Biochemist: The target is the C1q domain of mouse Multimerin-2: ETGSPVAFYAGSSEGATALQMVKFNTTSINVGSSYFPEHGYFRAPKRGVYLFAVSITFGPGPGMGQLVFEGHHRVPVYSTEQRGGSTATTFAMVELQKGERAWFELIQGSATKGSQPGTAFGGFLMFKT

The starting antibody Fv, numbered sequentially along each of its heavy (HC) and light (LC) chains, is: VH: QVQLQESGPGLVKPSETLSLTCTVSGFSDDPYWWHWVRQAPGKGLEWLGVISTFGFTVYNTPFTSRLTISVDTSKNQFSLKLSSVTAADTAVYYCARRDNSYFEHWGQGTLVTVSS VL: EIVLTQSPDFQSVTPKEKVTITCRASQSVYNALHWYQQKPDQSPKLLIKHASKLESGIPSRFSGSGSGTDFTLTINSLEAEDAATYYCQQVVSSPWTFGQGTKLEIK

Modelled complex:
């Protein structure tokens, strides 16, 4: 039992193109109010081990993005599909200090909007440390 | 409201290094992306590269061997160094911040002339 | 690299006329195409984002259309202050590229 739960899940109403932090603005879960859709990042309310996942439906051509964590972890996600419409997913387990942030950056290509969840970002606190 | 201002020498000799600084008022620790764009006299705009607040860089391909972009968050600045300059590098240099997909915030630009 | 080709390079125009500027991309950029206005000795100014969305504070005589590879900027009733150079920009793939520009001058 972790006490106060922390979890979030958000999609993207507009999608994104490369060289930006992606703002996942269609929040469907934000328990503990630790995801900030206006900024596009999660901020850890407690020190602990968190799981994060991102799913990206890429447009045509090569695509690349990365999960970014304060504390210098970057976890990439790729697609080489030329025609587009492919969905790629990656995840990470990361220990964050209180106040450290997590977000997703799109480095190459485009991400389609998620009217069905093909482009989404989420995570939860697994346990405090 | 963010404002950007380029600074640095207006004249640089051939083969030397062009060095510019962009000073940002309203600097935030949010992970924005900070760009350099240049424009030769009478010519169009050319994107040079970008740095994120946390130091991740992407450079336009012709410049990968000569261009360095860096950020100093303690000074609210990001910088450009372009080595081995020639007359072809004479241009107005702009710094810019992007929010989303487009450049909302541009500096005023600074002319750098490469000449003996 | 995605090449953006604008047409025309230059146009001499009369106030109150309708002016059309085109931008063609060498491959699809979807709607990730932006238009900027640049007056002499000034920084570029965003006019149209996402091919067709007018930026706040830009007069309604400006409009944009298109998707994929073919895009158009339209000035429905040209005013004297619209004399400037106009650029399209794609932001789908690095390196980001601009069109070569279209210069409008008043007759």
């Amino acid at each position: 039992e972790t006490g106060s739960p922390v979890a979030f899940y958000a999609g993207s109403s507009e999608g994104a193109t490369a060289l930006q932090m992606v703002k996942f603005n269609t929040t469907s879960i934000n328990v503990g109010s630790s995801y900030f859709p206006e900024h596009g990042y999660f901020r850890a309310p407690k020190r602990g081990v968190y799981l994060f996942a991102v799913s990206i439906t890429f447009g045509p051509g090569p695509g690349m993005g990365q999960l970014v964590f304060e504390g210098h972890h970057r976890v990439p996600v790729y697609s080489t599909e030329q025609r587009g419409g492919s969905t790629a997913t990656t995840f990470a387990m990361v220990e964050l200090q209180k106040g450290e942030r997590a977000w997703f950056e799109l480095i190459q290509g485009s991400a389609t909007k998620g009217s069905q969840p093909g482009t989404a970002f989420g995570g939860f606190l697994m346990f405090k440390t | 409201q963010v404002q950007l201002q380029e600074s640095g020498p207006g004249l640089v000799k051939p083969s030397e290094t062009l060095s510019l600084t962009c000073t940002v008022s309203g600097f935030s620790d949010d992970p924005y992306w900070w760009h350099w764009v240049r424009q030769a006299p009478g010519k169009g705009l050319e994107w040079l590269g970008v740095i994120s607040t946390f130091g991740f860089t992407v450079y336009n391909t012709p410049f990968t061997s000569r261009l360095t972009i860096s950020v100093d968050t303690s000074k609210n600045q990001f910088s450009l160094k372009l080595s081995s300059v020639t007359a072809a590098d004479t241009a107005v240099y702009y710094c810019a911040r992007r929010d989303n997909s487009y450049f909302e915030h541009w500096g005023q630009g600074t002319l750098v002339t490469v000449s003996s | 690299e995605i090449v953006l080709t604008q047409s025309p390079d230059f146009q001499s125009v009369t106030p109150k006329e309708k002016v059309t500027i085109t931008c063609r991309a060498s491959q699809s950029v979807y709607n990730a195409l932006h238009w900027y206005q640049q007056k002499p000795d000034q920084s570029p100014k965003l006019l149209i984002k996402h091919a067709s969305k007018l930026e706040s504070g830009i007069p309604s005589r400006f409009s944009g259309s298109g998707s994929g590879t073919d895009f158009t900027l339209t000035i429905n009733s040209l005013e004297a202050e619209d004399a400037a150079t106009y650029y399209c920009q794609q932001v789908v793939s690095s390196p980001w590229t601009f069109g070569q520009g279209t210069k409008l001058e008043i007759k």

Structural biologist: The structures, and each mutation's effect on binding, are computed rather than measured.

Biochemist: Would LC V92L, in CDR-L3, be worth keeping?

Structural biologist: Not especially; predicted binding barely changes. The valine grazes target A18 and G109. Leucine forms a hydrogen bond with G109, but through backbone atoms, which any side chain could leave available. The parent stays.

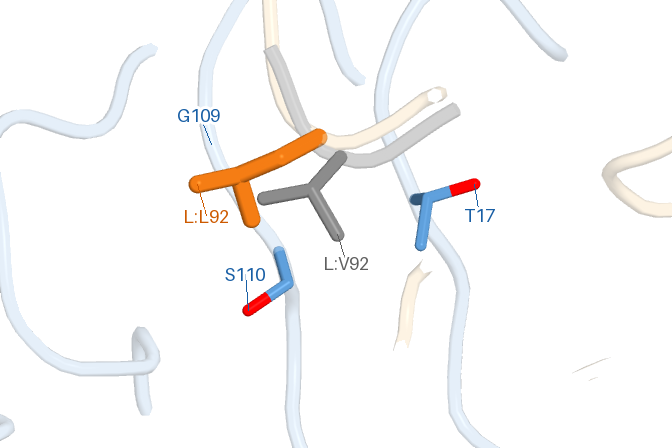
LC V92L near target T17, G109 and S110, with the old side chain gray, the new one orange and target residues blue. Dashes in these pictures mark polar contacts in a single prediction; the discussion ignores those that don't recur across predictions.

Biochemist: Does HC P31W+F56W+R98Q strengthen or weaken the complex?

Structural biologist: It weakens it greatly in the prediction. In the parent, HC P31 rests against target M21, Y41 and W103, HC F56 lies against target R74 and I107, and HC R98 hydrogen-bonds to target T17 and the backbone of A18 and L19. The mutant cannot be placed reliably, and no single mutation can be blamed.

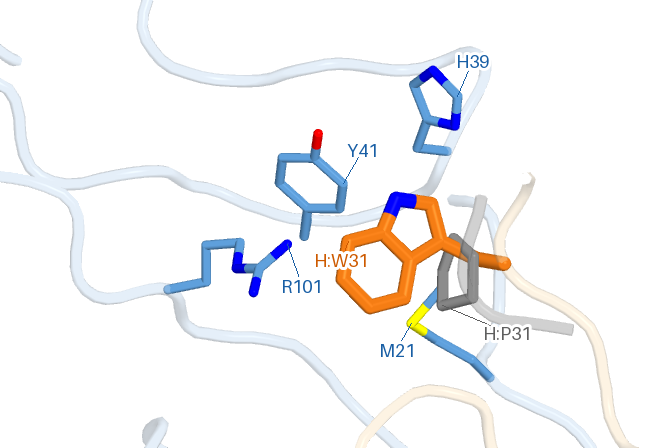
HC P31W with target M21, H39, Y41 and R101, the old binder laid onto the new pose.

Biochemist: Does the HC F54L mutant hold on more tightly?

Structural biologist: Seemingly yes, by a slight predicted margin, and it becomes the parent. This CDR-H2 phenylalanine touches target E70 and W103. Leucine keeps only W103, while HC W33 gains a hydrogen bond to target E105. A smaller side chain may let its neighbors settle better.

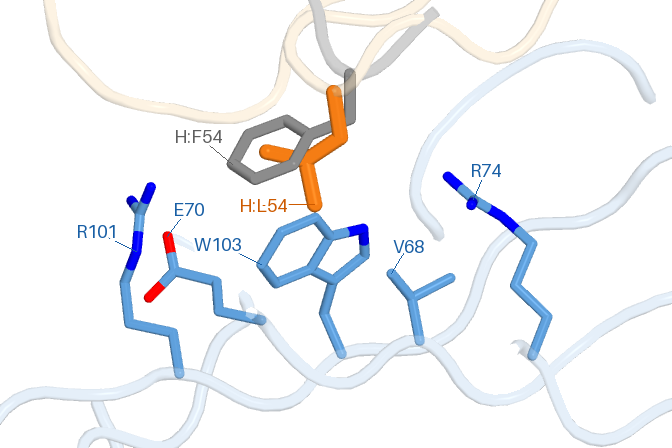
HC F54L with target V68, E70, R74, R101 and W103.

Biochemist: Does HC N100Y, in CDR-H3, strengthen binding?

Structural biologist: No, modelled binding gets slightly weaker. Asparagine only brushes target A16 and Q20, whereas tyrosine reaches E14 and hydrogen-bonds to the G15 backbone. However, the light chain loses contacts with target P60 and G109, which may offset that gain.

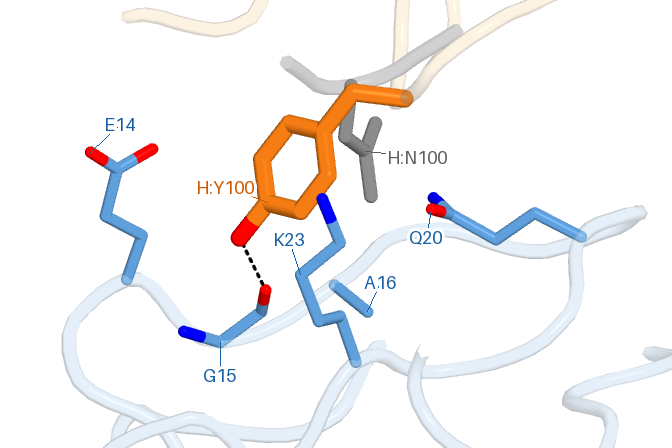
HC N100Y with target E14, G15, A16, Q20 and K23.

Biochemist: Would HC P31W+F56D+S101Y be worth adopting?

Structural biologist: No, predicted binding declines sharply, with no trustworthy pose. HC S101 has no consistent contact to lose. Tryptophan could crowd the proline's site by target Y41 and W103, and aspartate removes a ring from target R74 and I107, but these effects cannot be separated.

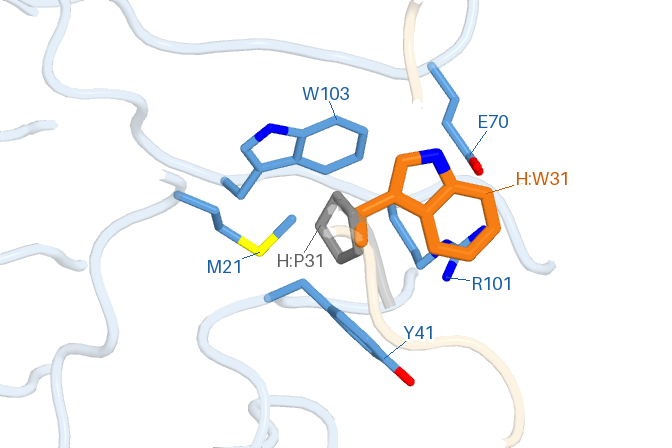
HC P31W with target M21, Y41, E70, R101 and W103.

Biochemist: Does HC W33F strengthen or weaken the complex?

Structural biologist: It is predicted to weaken it severely. This CDR-H1 tryptophan lies against target L19, Q20, E105 and I107 and donates a hydrogen bond to E105. Phenylalanine cannot make that bond, though without a dependable pose the cause is uncertain.

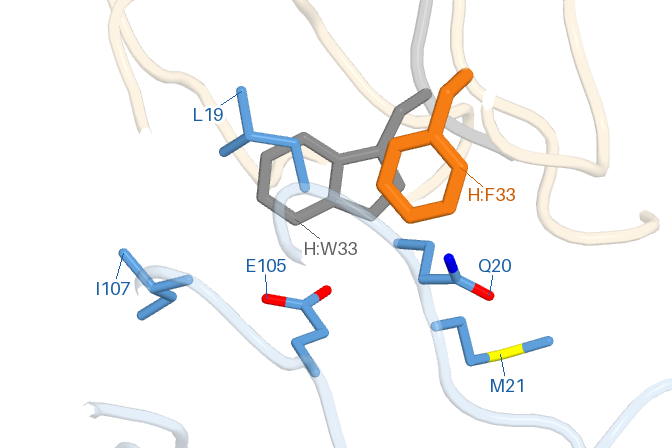
HC W33F with target L19, Q20, M21, E105 and I107.

Biochemist: Does HC D29Q, also in CDR-H1, tighten the hold?

Structural biologist: Seemingly not; the computed grip stays similar. Glutamine gives up the salt bridge to target R43 but keeps the backbone hydrogen bond to R101. New contacts from HC N100 to target K23, and from HC Y102 to target G15 and A16, may compensate.

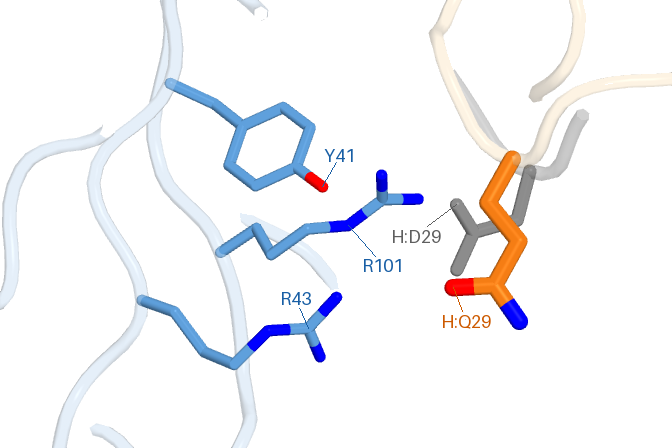
HC D29Q with target Y41, R43 and R101.

Biochemist: Does HC L54S strengthen binding?

Structural biologist: No, predicted binding stays about the same, so leucine remains. Serine trades packing against target W103 for hydrogen bonds to R74 and E105, while HC W33 loses its own bond to target E105. It looks like an even exchange.

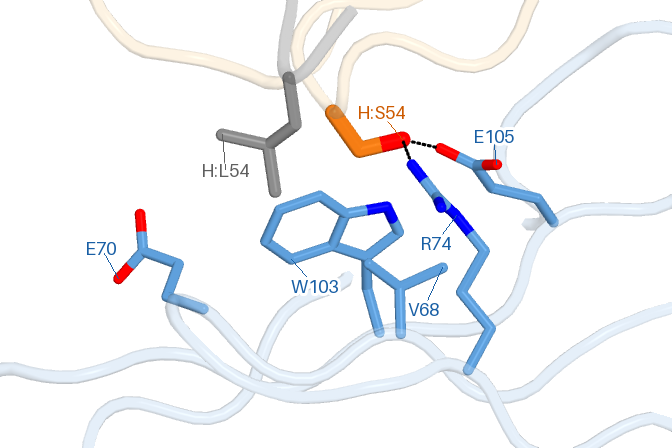
HC L54S with target V68, E70, R74, W103 and E105.

Biochemist: Would HC D30T+W33F+F56S be worth keeping?

Structural biologist: No, computed binding falls steeply, and the mutant's placement is unresolved. It replaces HC D30, which touches and hydrogen-bonds to target H39, along with both aromatics contacting target I107. HC W33F is already damaging alone in this parent, so the other two are hard to judge.

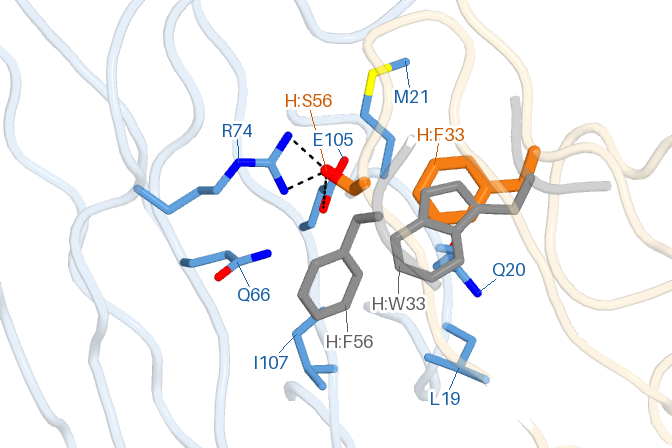
HC W33F and F56S with target L19, Q20, M21, Q66, R74, E105 and I107.

Biochemist: Does HC W33L strengthen or weaken the complex?

Structural biologist: Neither, by prediction. Leucine keeps target L19, Q20 and E105 and adds M21, but loses I107 and the hydrogen bond. HC H35 and V50 close in on target L19, and HC D99 pairs with target K23. Perhaps a flexible side chain permits repacking that makes up for the ring.

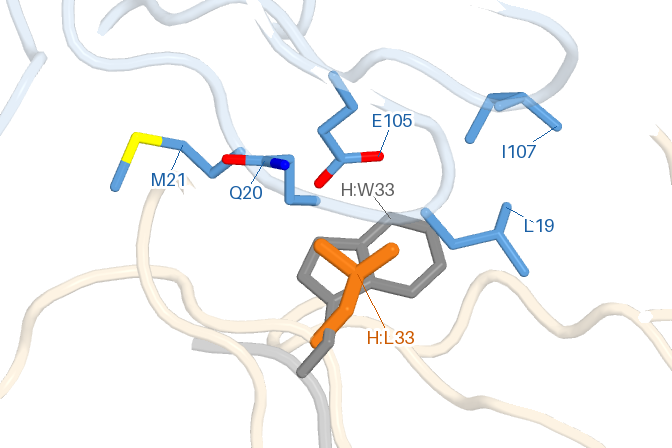
HC W33L with target L19, Q20, M21, E105 and I107.

Biochemist: Does the LC V91N mutant hold on more tightly?

Structural biologist: Apparently not; its modelled grip is similar. This CDR-L3 position switches from packing against target T17 to hydrogen-bonding with it. Threonine offers both a methyl and a hydroxyl, which may explain why either partner serves.

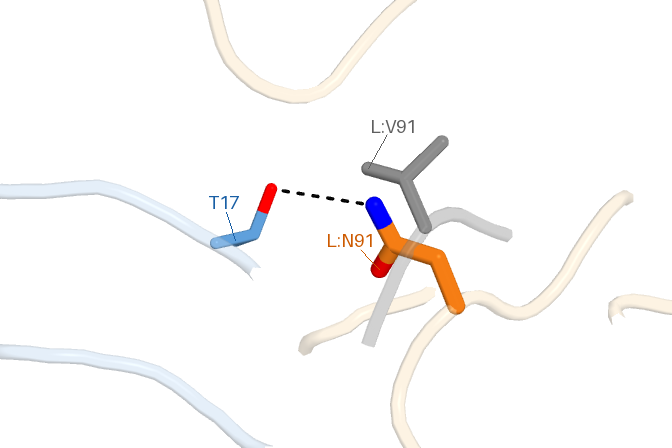
LC V91N with target T17.

Biochemist: Does HC F56Y, in CDR-H2, strengthen binding?

Structural biologist: No, expected binding is about the same. Both rings lie against target R74 and I107, and the added hydroxyl finds no evident partner on the target.

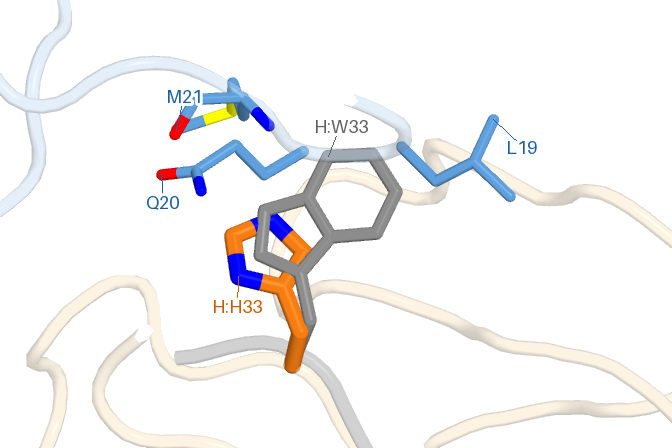
HC F56Y with target Q66, R74 and I107.

Biochemist: And would HC W33H, the mutant that comes just before HC F56Y in the series, be worth adopting?

Structural biologist: No, predicted binding drops sharply against the same parent. Histidine keeps target Q20, touches M21 and bonds to its backbone, but abandons L19, E105 and I107. The pose shifts, pulling HC D30 off target H39. A small polar ring probably covers this partly hydrophobic patch poorly.

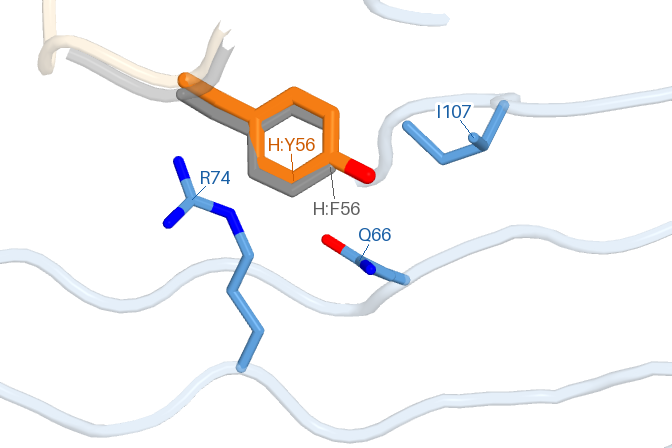
HC W33H with target L19, Q20 and M21.

Biochemist: Please set those last two out in their proper order.

Structural biologist: HC W33H comes first, at target L19, Q20 and M21, and HC F56Y follows, at target R74 and I107. Neither is carried forward.

Biochemist: Does HC V50M strengthen or weaken the complex?

Structural biologist: It is predicted to weaken it greatly. This CDR-H2 valine only skims target L19. The longer methionine may not fit there, but no reliable pose confirms that.

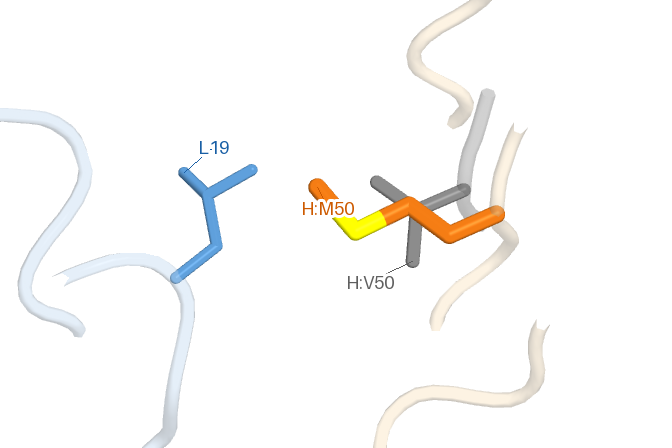
HC V50M with target L19.

Biochemist: Does HC W33F+L54S+F56T hold on more tightly?

Structural biologist: Seemingly yes; predicted binding improves slightly, making it the parent. Phenylalanine retains packing against target L19, Q20, E105 and I107. Serine leaves W103 for V68 and hydrogen-bonds to R74 and E105, while threonine replaces ring packing with bonds to Q66 and R74. HC S52 also bonds to target E105. The serines may supply the donors phenylalanine lacks, but the gain belongs to the combination.

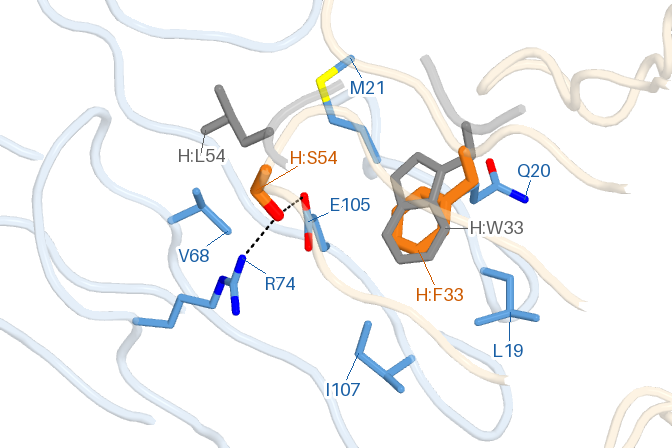
HC W33F and L54S with target L19, Q20, M21, V68, R74, E105 and I107.

Biochemist: Does HC R98T strengthen binding?

Structural biologist: Yes, predicted binding strengthens, and this becomes the parent. By now the CDR-H3 arginine only grazes target A18, L19 and Q20, and threonine just brushes L19. Elsewhere, HC D99 gains a salt bridge to target K23, and HC T56 meets target I107. Removing a bulky, underused positive charge may ease the approach to that lysine.

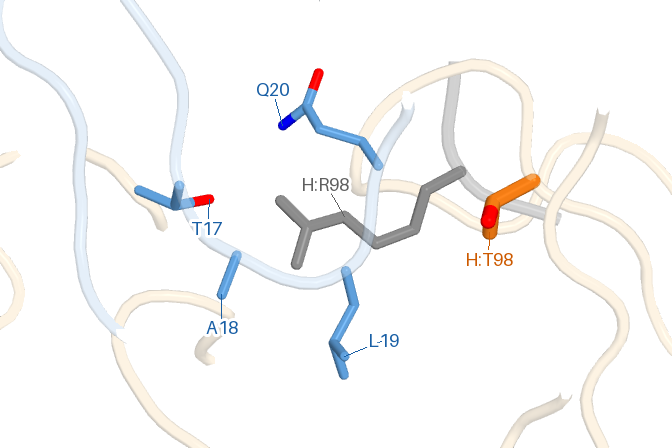
HC R98T with target T17, A18, L19 and Q20.

Biochemist: Would LC W96L be worth keeping?

Structural biologist: Not especially; computed binding barely changes. Leucine loses this CDR-L3 tryptophan's contact with target L19. HC D29 loses its salt bridge to target R43 while HC D30 gains one to target R101, so rearrangement may absorb the loss.

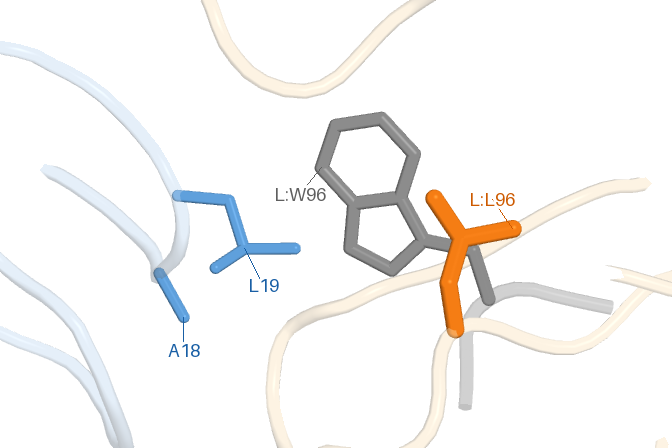
LC W96L with target A18 and L19.

Biochemist: Does HC T56F strengthen or weaken the complex?

Structural biologist: It weakens the modelled complex. Phenylalanine lies against target Q66, R74 and I107, but threonine's hydrogen bond to Q66 disappears, as does the bond from HC S52 to target E105. In this remodelled loop, the polar network seems worth more than the ring.

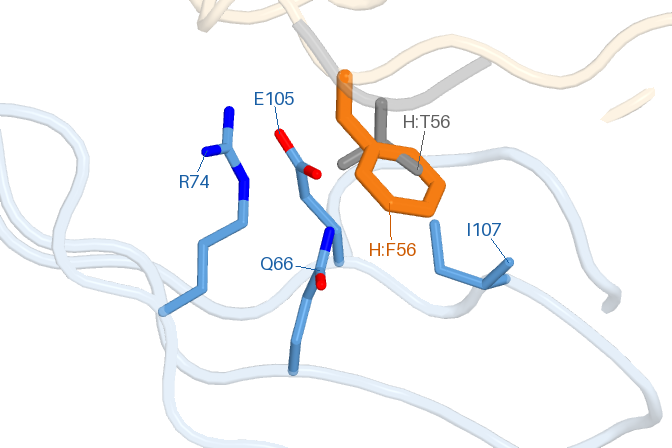
HC T56F with target Q66, R74, E105 and I107.

Biochemist: Which design is best overall?

Structural biologist: The one carrying HC W33F+F54S+F56T+R98T, predicted to bind far better than the start: VH: QVQLQESGPGLVKPSETLSLTCTVSGFSDDPYFWHWVRQAPGKGLEWLGVISTSGTTVYNTPFTSRLTISVDTSKNQFSLKLSSVTAADTAVYYCARTDNSYFEHWGQGTLVTVSS VL: EIVLTQSPDFQSVTPKEKVTITCRASQSVYNALHWYQQKPDQSPKLLIKHASKLESGIPSRFSGSGSGTDFTLTINSLEAEDAATYYCQQVVSSPWTFGQGTKLEIK

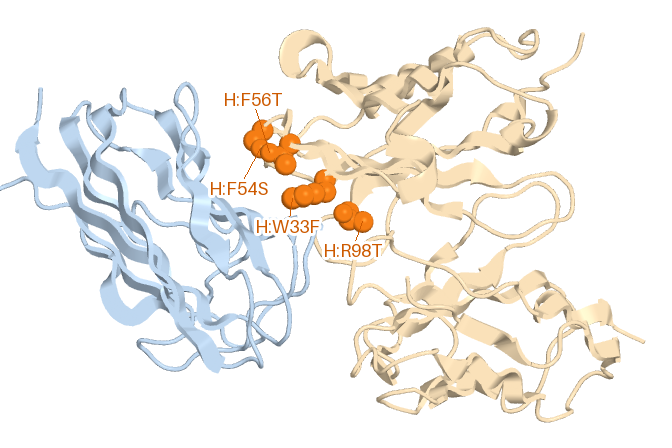
The final complex, target pale blue and binder pale orange, with side chains that differ from the start as orange spheres.

Biochemist: What does this target want from a binder?

Structural biologist: The predictions favor a hydrophobic residue at HC 33 over target L19 and I107, with HC W47, V50 and V58 also around L19, and HC P31 against target M21, Y41 and W103. Alongside HC F33, they favor small hydroxyl side chains: HC S52 and S54 for target E105, and HC T56 for target Q66. Threonine is preferred to arginine at HC 98, with HC D99 pairing with target K23. HC D29 and D30 meet target R43 and H39, although HC 29 and LC 91, 92 and 96 tolerate the replacements tried.

They disfavor histidine at HC 33, methionine at HC 50, the combinations containing HC P31W and, mildly, tyrosine at HC 100. Phenylalanine at HC 33 fares poorly alone and best with HC S54 and T56, so those three positions should be chosen together.